# Fitting a nanobody to a phage tail assembly chaperone-like protein

The starting design is a 113-residue nanobody that sits against its target, a phage tail assembly chaperone-like domain-containing protein, using all three CDR loops and part of its framework.

Target sequence: MARPTQDDFAVFTTRPKISTRDNDESSPTFGQRVVRDFTDAEWDDAKASAQYEIDNWDEAQLGRIRGERDYLLQQSDWAINNDSPLSSADQASVTTWRQELRDLPTSEADVADIVIPACPVSGVVDR

Starting nanobody: QVQLQESGGGLVQPGGSLRLSCAASGTTLSPDYVGWYRQAPGKERELVASILKPDTDLYAESVEGRFTISRDNVKNTLYLQMNSLKPEDTAMYYCRDVLLGSWGQGTQVTVSS

A model of the two together, with the target as the first chain:
Amino acid sequence: MARPTQDDFAVFTTRPKISTRDNDESSPTFGQRVVRDFTDAEWDDAKASAQYEIDNWDEAQLGRIRGERDYLLQQSDWAINNDSPLSSADQASVTTWRQELRDLPTSEADVADIVIPACPVSGVVDR
Amino acid sequence: QVQLQESGGGLVQPGGSLRLSCAASGTTLSPDYVGWYRQAPGKERELVASILKPDTDLYAESVEGRFTISRDNVKNTLYLQMNSLKPEDTAMYYCRDVLLGSWGQGTQVTVSS
Repeated sequence: MARPTQDDFAVFTTRPKISTRDNDESSPTFGQRVVRDFTDAEWDDAKASAQYEIDNWDEAQLGRIRGERDYLLQQSDWAINNDSPLSSADQASVTTWRQELRDLPTSEADVADIVIPACPVSGVVDR
Repeated sequence: QVQLQESGGGLVQPGGSLRLSCAASGTTLSPDYVGWYRQAPGKERELVASILKPDTDLYAESVEGRFTISRDNVKNTLYLQMNSLKPEDTAMYYCRDVLLGSWGQGTQVTVSS
């Protein structure tokens, strides 16, 4: 997983264009898509928005990781309960994997290096 | 695991057209900052086209007017329509979702007479 930098965002080097449909019925281009450049102010705002995403990416990525972890734990609860149809070997594998999910180093590691492990048993989760 | 998979590359003659697809699985493509990049042998990866936000697109100067980026949110797929292809468009084309930190594996486009 690679943390975004300014080089990943074209807006820092290239003025955007906006494409809109002309809704003025008296215009010679009515019904057509018309294109204009961003103004300097619009471009500055777009750069600031992209920079905000860079500055806050670690927090956003951590939220996505925690959300996925929590989802996978919830979706796999049936696999290790008393009524599970899985074999003992498969239940042990799922139990180990669920502990790996709980042990994800979300507070100690560079968030860009965190990898969510795949479930080792087919059909336990939809992912 | 977020996965992006490109397809639609191939060999075409100059002046030809191709449509690249990037299907996302494991999550929904971000509404903003999704795009196409390319890398020719011996060159750095460069932006081709990007959706900055809805209705706001960015294109490299070399492809403006010839390439069109679009998306289908139902299919969770990003597209690049490439028209009037030139030999200098030959490259490996990659899909990227910047906010998810994801790259596709790439699809080769070769434009040769």

All structures and binding changes here come from computational prediction, not measurement. Residues are numbered sequentially along each chain, not by an antibody convention.

The binder's Y33, V98 and L99 gather around target F9, while its R96 forms a salt bridge with target D8 and its L100 rests against target R64. In CDR2, L52, T56 and L58 cover a nonpolar patch made of target A10, V11, P16 and F38. Further salt bridges join binder D55 to target R33 and binder E64 to target K17.

Each candidate introduces swaps into the incumbent, the best nanobody so far, and is compared with it.

## Candidate 1

L52→D/L58→F ranks far better than the starting design and becomes the incumbent. In CDR2, D52 gives up leucine's packing against target V11, P16 and F38, while F58 keeps target A10 and trades V11 and P16 for T14. Elsewhere, binder P54 meets target F38, and binder T56 and G101 gain hydrogen bonds to the target backbone, although binder D55 loses its links. The gain may reflect this rearrangement, but neither swap is tested alone.

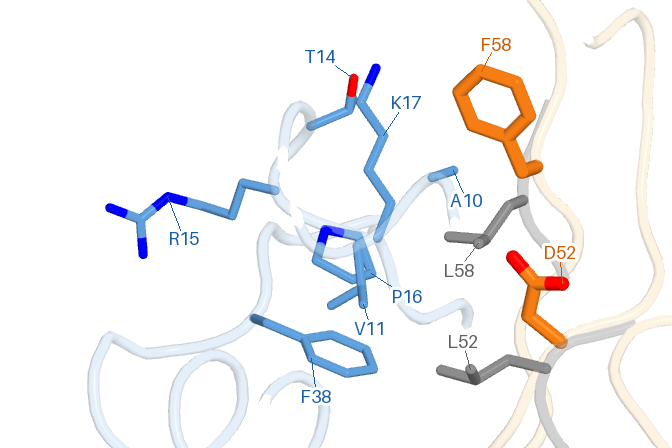
L52→D/L58→F near target A10, T14, P16 and F38, with old side chains gray, new ones orange and target residues blue. Only one of the repeated predictions is pictured each time, with dashes for its possible hydrogen bonds; the text goes by what most predictions agree on, which may be fewer bonds.

## Candidate 2

R96→I/L100→F is predicted to bind worse. In CDR3, isoleucine cannot reproduce arginine's salt bridge to target D8 or its hydrogen bond to the target A2 backbone. Phenylalanine lies against target R64 as leucine does. The lost arginine contacts are a plausible cause, even though binder R45 takes up a bridge to target D8.

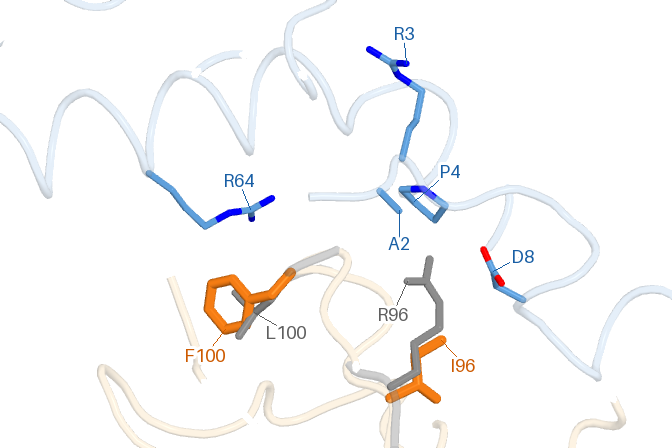
R96→I/L100→F beside target A2, D8 and R64.

## Candidate 3

Y33→F/R96→H/L100→N is predicted to diminish binding sharply. The nanobody shifts, and although F33 in CDR1 keeps target F9 and adds A50 and E53, H96 has no stable partner and N100 only brushes target M1 and R64. The CDR3 losses may outweigh the broader ring contact.

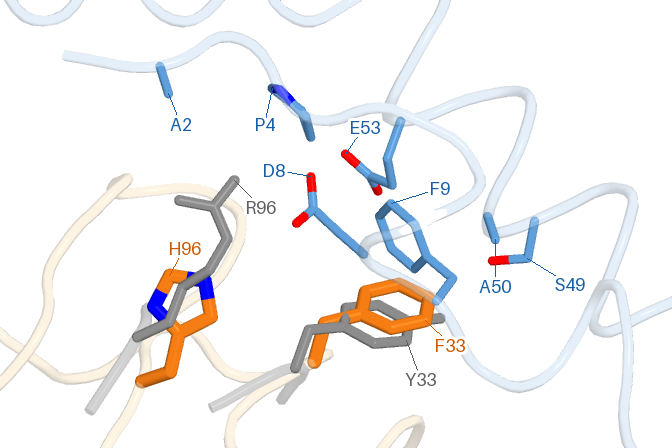
Y33→F/R96→H with target D8, F9, A50 and E53.

## Candidate 4

Y33→L/F58→I/G101→L ranks far worse. The swaps remove the rings lying against target F9, A10 and T14, and add bulk where the binder's glycine makes a backbone hydrogen bond with target A2. No reliable pose emerges, so the new contacts are unknown.

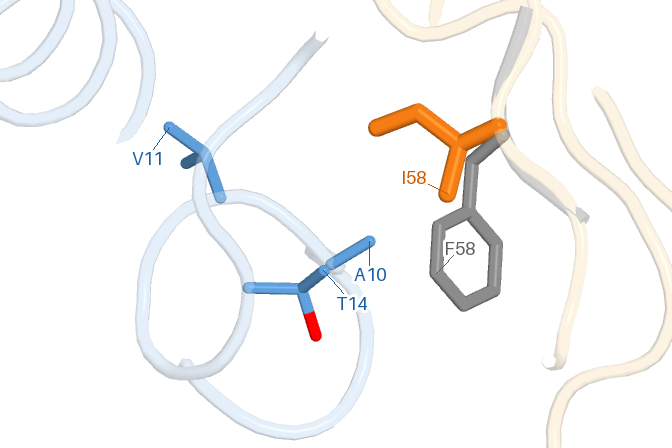
F58→I laid onto the incumbent's pose, near target A10, V11 and T14.

## Candidate 5

Y33→R/L100→V is predicted to destabilize the complex greatly. A charged chain replaces the ring beside target F9, and a shorter, branched one replaces the leucine at target R64. Either could spoil the packing, but the nanobody's placement is too uncertain to tell.

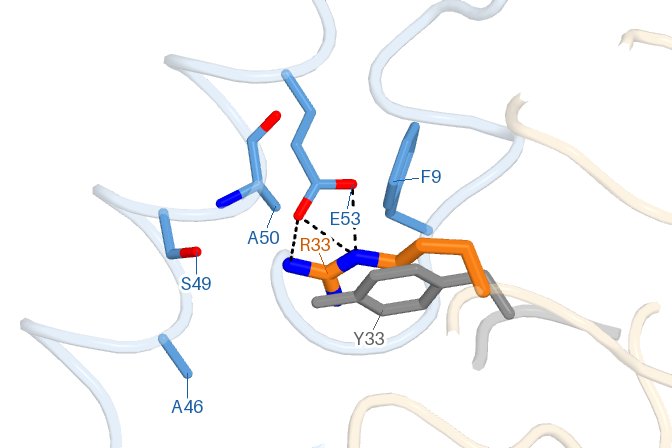
Y33→R near target F9, A50 and E53.

## Candidate 6

With Y33→F/R96→P/L100→V, predicted binding is far worse, and there is no dependable bound structure. Proline removes the charge that pairs with target D8 and also constrains the backbone. That is a plausible liability, though inseparable from the changes beside target F9 and R64.

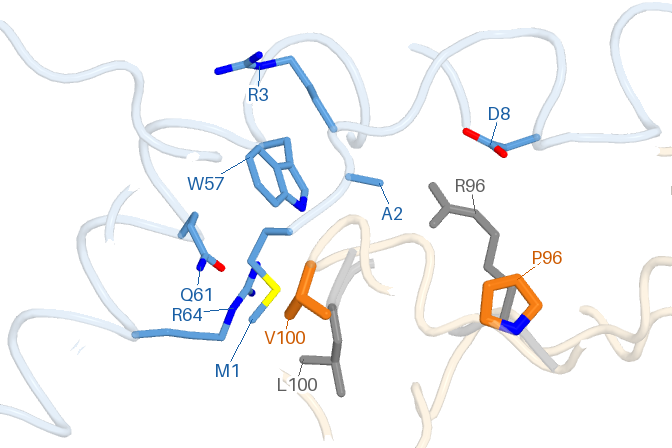
R96→P/L100→V laid onto the incumbent's pose, near target A2, D8 and R64.

## Candidate 7

Y33→R/F58→H/R96→H is predicted to be strongly deleterious. The side chains facing target F9 and A10 become more polar, and histidine, mostly uncharged at neutral pH, is probably a poor substitute for arginine opposite target D8. The modelled placement is too doubtful to confirm this.

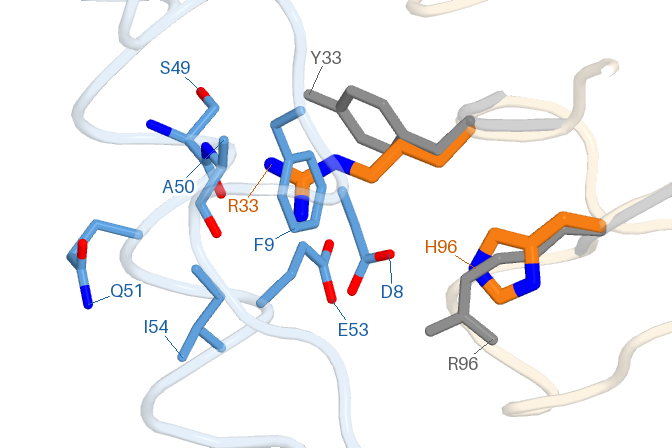
Y33→R/R96→H laid onto the incumbent's pose, near target D8, F9 and E53.

## Candidate 8

D32→N/T56→I/G101→R is predicted to boost binding, and all three swaps pass into the new incumbent. Where glycine offers a backbone hydrogen bond to target A2, R101 lies along target M1, P4, W57 and A112 and hydrogen-bonds to the M1 and A112 backbones. Arginine's long stem and polar tip appear to suit this mixed surface, though the swap is not isolated. Binder I56 keeps threonine's packing against target P16 and F38 without its hydrogen bond to K17, and position 32 has no steady partner before or after.

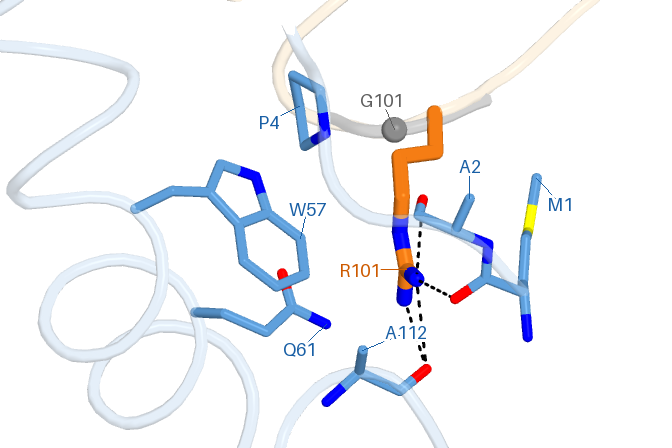
G101→R among target M1, P4, W57 and A112.

## Candidate 9

G26→K/D55→E/L100→K is predicted to be roughly neutral, so the incumbent stays. In CDR1, K26 gains packing and a backbone hydrogen bond with target R127, while E55 remains peripheral and K100 preserves contact with target R64. Binder R101 exchanges its hydrogen bonds to target M1 and A112 for a salt bridge with D8. Gains and losses may cancel.

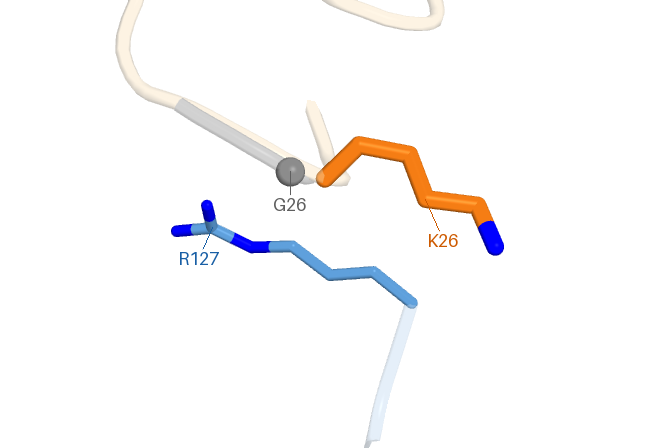
G26→K beside target R127.

## Candidate 10

I56→F/F58→Y/R101→V ranks far worse. Binder F56 still covers target P16 and F38, but Y58 loses target V11 and P16. Valine keeps contact with target M1, P4 and W57 while forfeiting arginine's hydrogen bonds and its reach to A112. Both the thinner CDR2 packing and the lost polar tip could contribute.

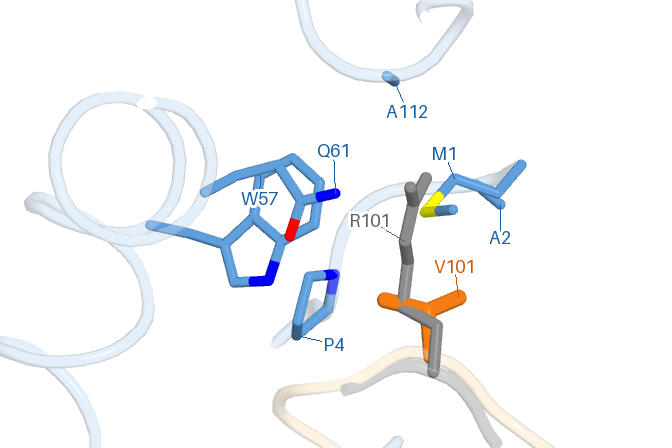
R101→V with target M1, P4, W57 and A112.

## Candidate 11

For D55→S/L100→I/R101→L, the prediction is much weaker binding, with no trustworthy pose. Binder D55 has little contact to lose, so suspicion falls on CDR3. There, isoleucine alters the branching beside target R64, and leucine's side chain cannot hydrogen-bond to target M1 and A112.

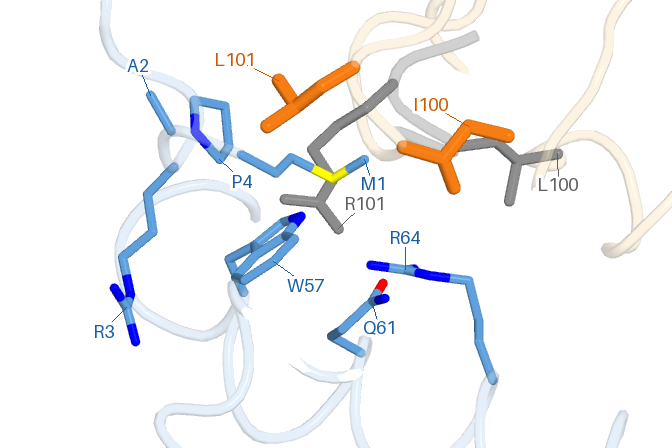
L100→I/R101→L near target M1, W57 and R64.

## Candidate 12

G26→L/L100→W/R101→T is predicted to diminish binding. Binder L26 stays marginal, while W100 keeps target R64 and adds Q61. The short T101 touches target M1, R3 and W57 but lacks arginine's hydrogen bonds, and binder L99 comes away from target F9. The larger ring and new hydrogen bonds elsewhere apparently do not repay these losses.

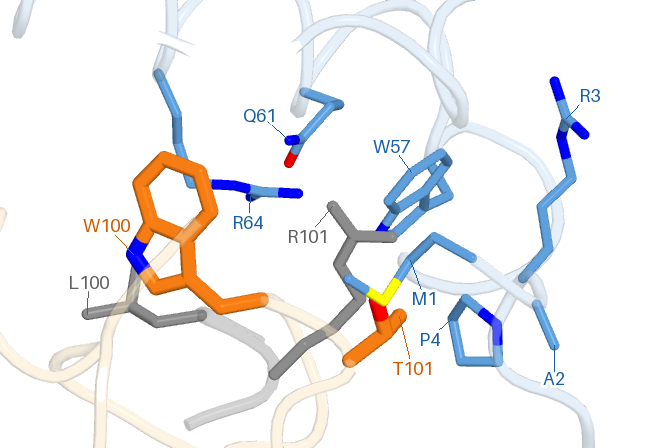
L100→W/R101→T with target M1, W57, Q61 and R64.

## Candidate 13

Y33→P/D57→N/V98→P is predicted to destabilize the complex severely. Prolines replace two residues that rest on target F9, possibly distorting their loops as well, whereas binder D57 only grazes target K17 in the incumbent. Without a credible pose, this explanation remains tentative.

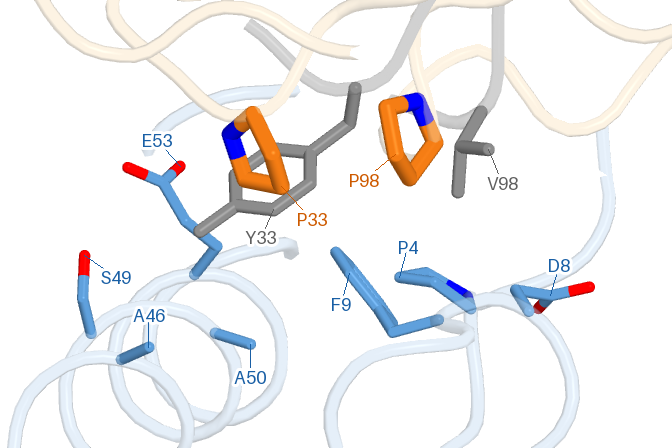
Y33→P/V98→P around target D8, F9 and A50.

## Candidate 14

Y33→Q/F58→L/R101→I ranks far worse, and the nanobody cannot be placed with confidence. It loses the ring against target F9, A50 and E53, some bulk over the target patch around A10, and the polar tip that reaches target M1 and A112. Their separate costs are unknown.

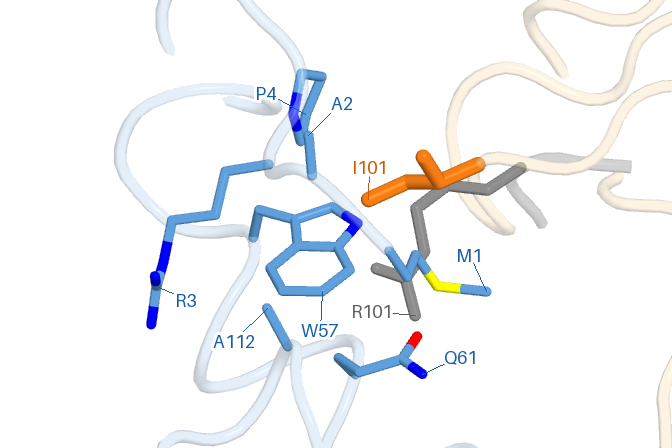
R101→I near target M1, P4, W57 and A112.

## Candidate 15

D55→S/L99→I/L100→F is predicted to bind far worse. In the incumbent, L99 nestles against target F9 and E53 while its backbone hydrogen-bonds to target W57 and R64. Isoleucine branches closer to the backbone and might upset this fit, but the pose is unresolved and the other swaps may contribute.

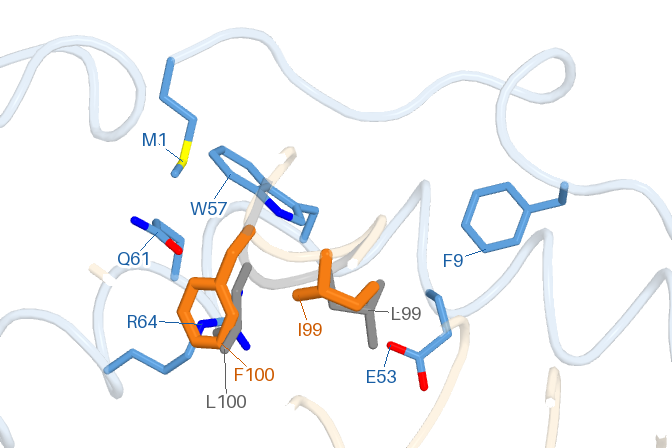
L99→I/L100→F beside target F9, E53, W57 and R64.

## Candidate 16

With Y33→N/R96→L/L99→I, predicted binding falls steeply. Two partners of target F9 change, and the charge opposite target D8 disappears. Disturbing these neighbouring anchors together could explain the result, although no convincing complex is available to inspect.

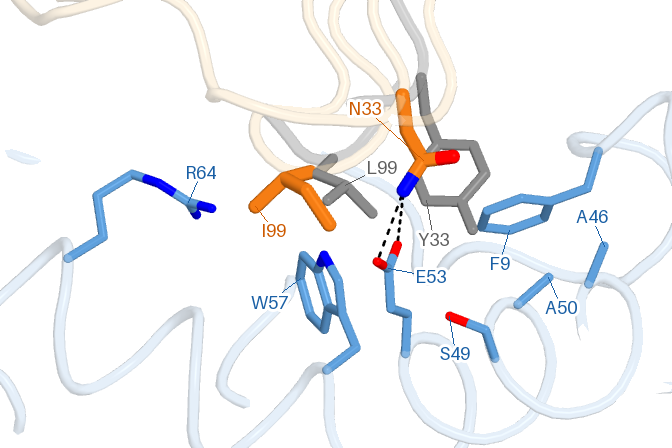
Y33→N/L99→I near target F9, A50, E53 and W57.

## Candidate 17

D55→Q/R96→N ranks worse. Position 55 stays at the fringe of the interface, while the shorter, neutral N96 loses the packing and salt bridge with target D8. Binder R101 pairs with that aspartate instead, giving up its hydrogen bonds to target M1 and A112. This suggests that one arginine cannot readily do the work of both.

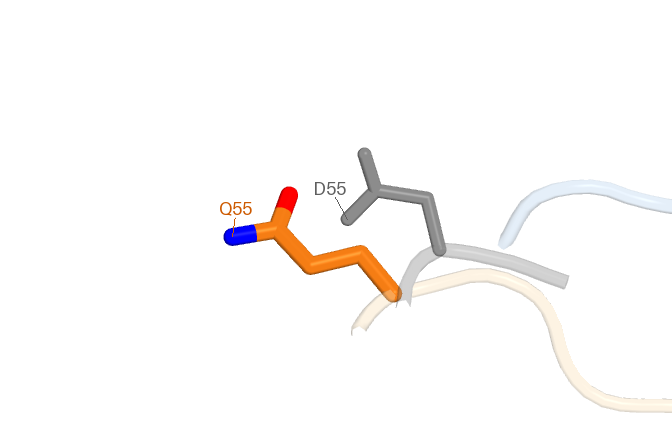
D55→Q, with no target residue close enough to be drawn.

## Candidate 18

G26→Q/I56→R/R101→K is predicted to be highly deleterious. Binder Q26 gains contact with target R127, and R56 keeps target F38 but trades P16 for A46. Lysine bridges to target D8 and hydrogen-bonds to the A2 backbone, leaving W57 and A112. Positive charge alone may be insufficient at position 101, or unwelcome at position 56 beside a nonpolar patch.

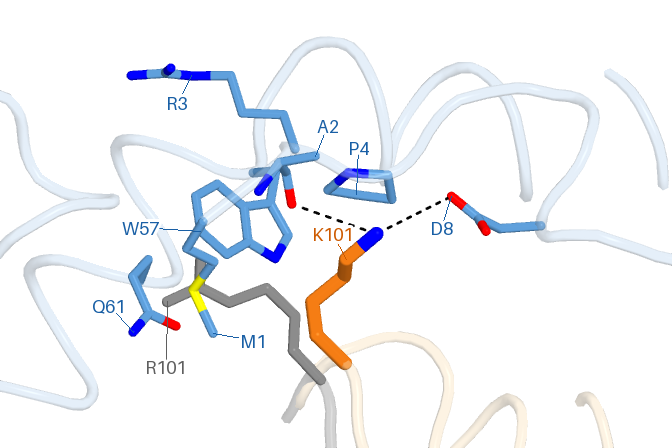
R101→K with target M1, A2, P4 and D8.

## Candidate 19

G26→P/T28→K/F58→L is predicted to bind better and becomes the incumbent. In CDR1, P26 settles against target R127, which glycine only skims, while position 28 still has no steady partner. Leucine retains phenylalanine's contacts with target A10, V11, T14 and P16, so a ring seems unnecessary there. Binder L47 also gains target A10 and T14, and binder D55 recovers its backbone hydrogen bond with target S19. No single swap can be credited.

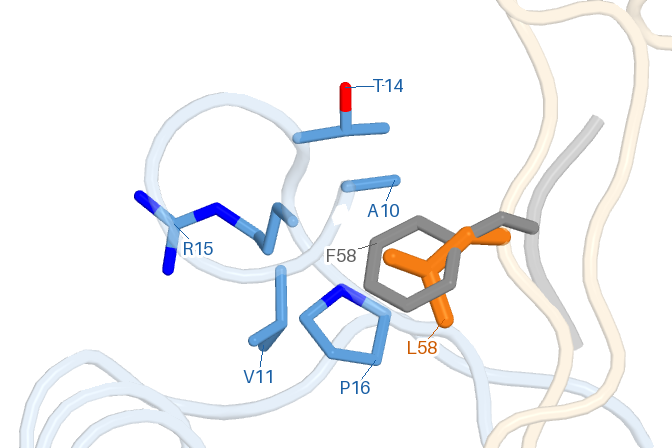
F58→L against target A10, V11, T14 and P16.

## What the target favors

Candidate 19 is the best design overall, ranking far better than the start with a confidently predicted interface. It carries G26→P/T28→K/D32→N/L52→D/T56→I/G101→R, with position 58 back at its original leucine.

Final nanobody: QVQLQESGGGLVQPGGSLRLSCAASPTKLSPNYVGWYRQAPGKERELVASIDKPDIDLYAESVEGRFTISRDNVKNTLYLQMNSLKPEDTAMYYCRDVLLRSWGQGTQVTVSS

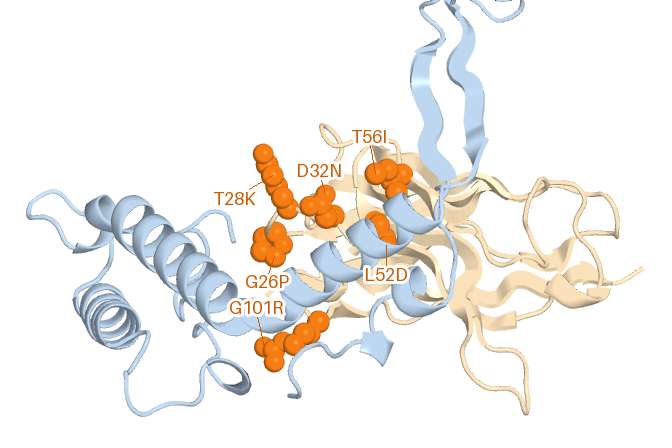
The final complex, with the target pale blue, the binder pale orange and side chains that differ from the start as orange spheres.

Because the swaps always come in groups, the preferences at individual positions are inferences. The predictions favor a core of binder Y33, V98 and L99 around target F9, together with two arginines that have distinct jobs. Binder R96 pairs with target D8, and binder R101 lies across target P4 and W57 to hydrogen-bond with the M1 and A112 backbones.

In CDR2, they favor moderately sized nonpolar side chains, with I56 against target F38 and L58 or F58 over target A10, V11, T14 and P16. Binder L100 suits target R64, though lysine is tolerated in one combination. At the rim, the best design sets P26 against target R127 and pairs its D55 and E64 with target R33 and K17, respectively. Its K28, N32 and D52 are carried along without direct contacts that would explain a benefit.

The predictions argue against replacing binder Y33, R96, L99 or R101, since every candidate that does so ranks worse, even when the replacement is chemically similar. They also give reason to avoid prolines in the core, charge at position 56, and new rim contacts that come at the expense of the central ones.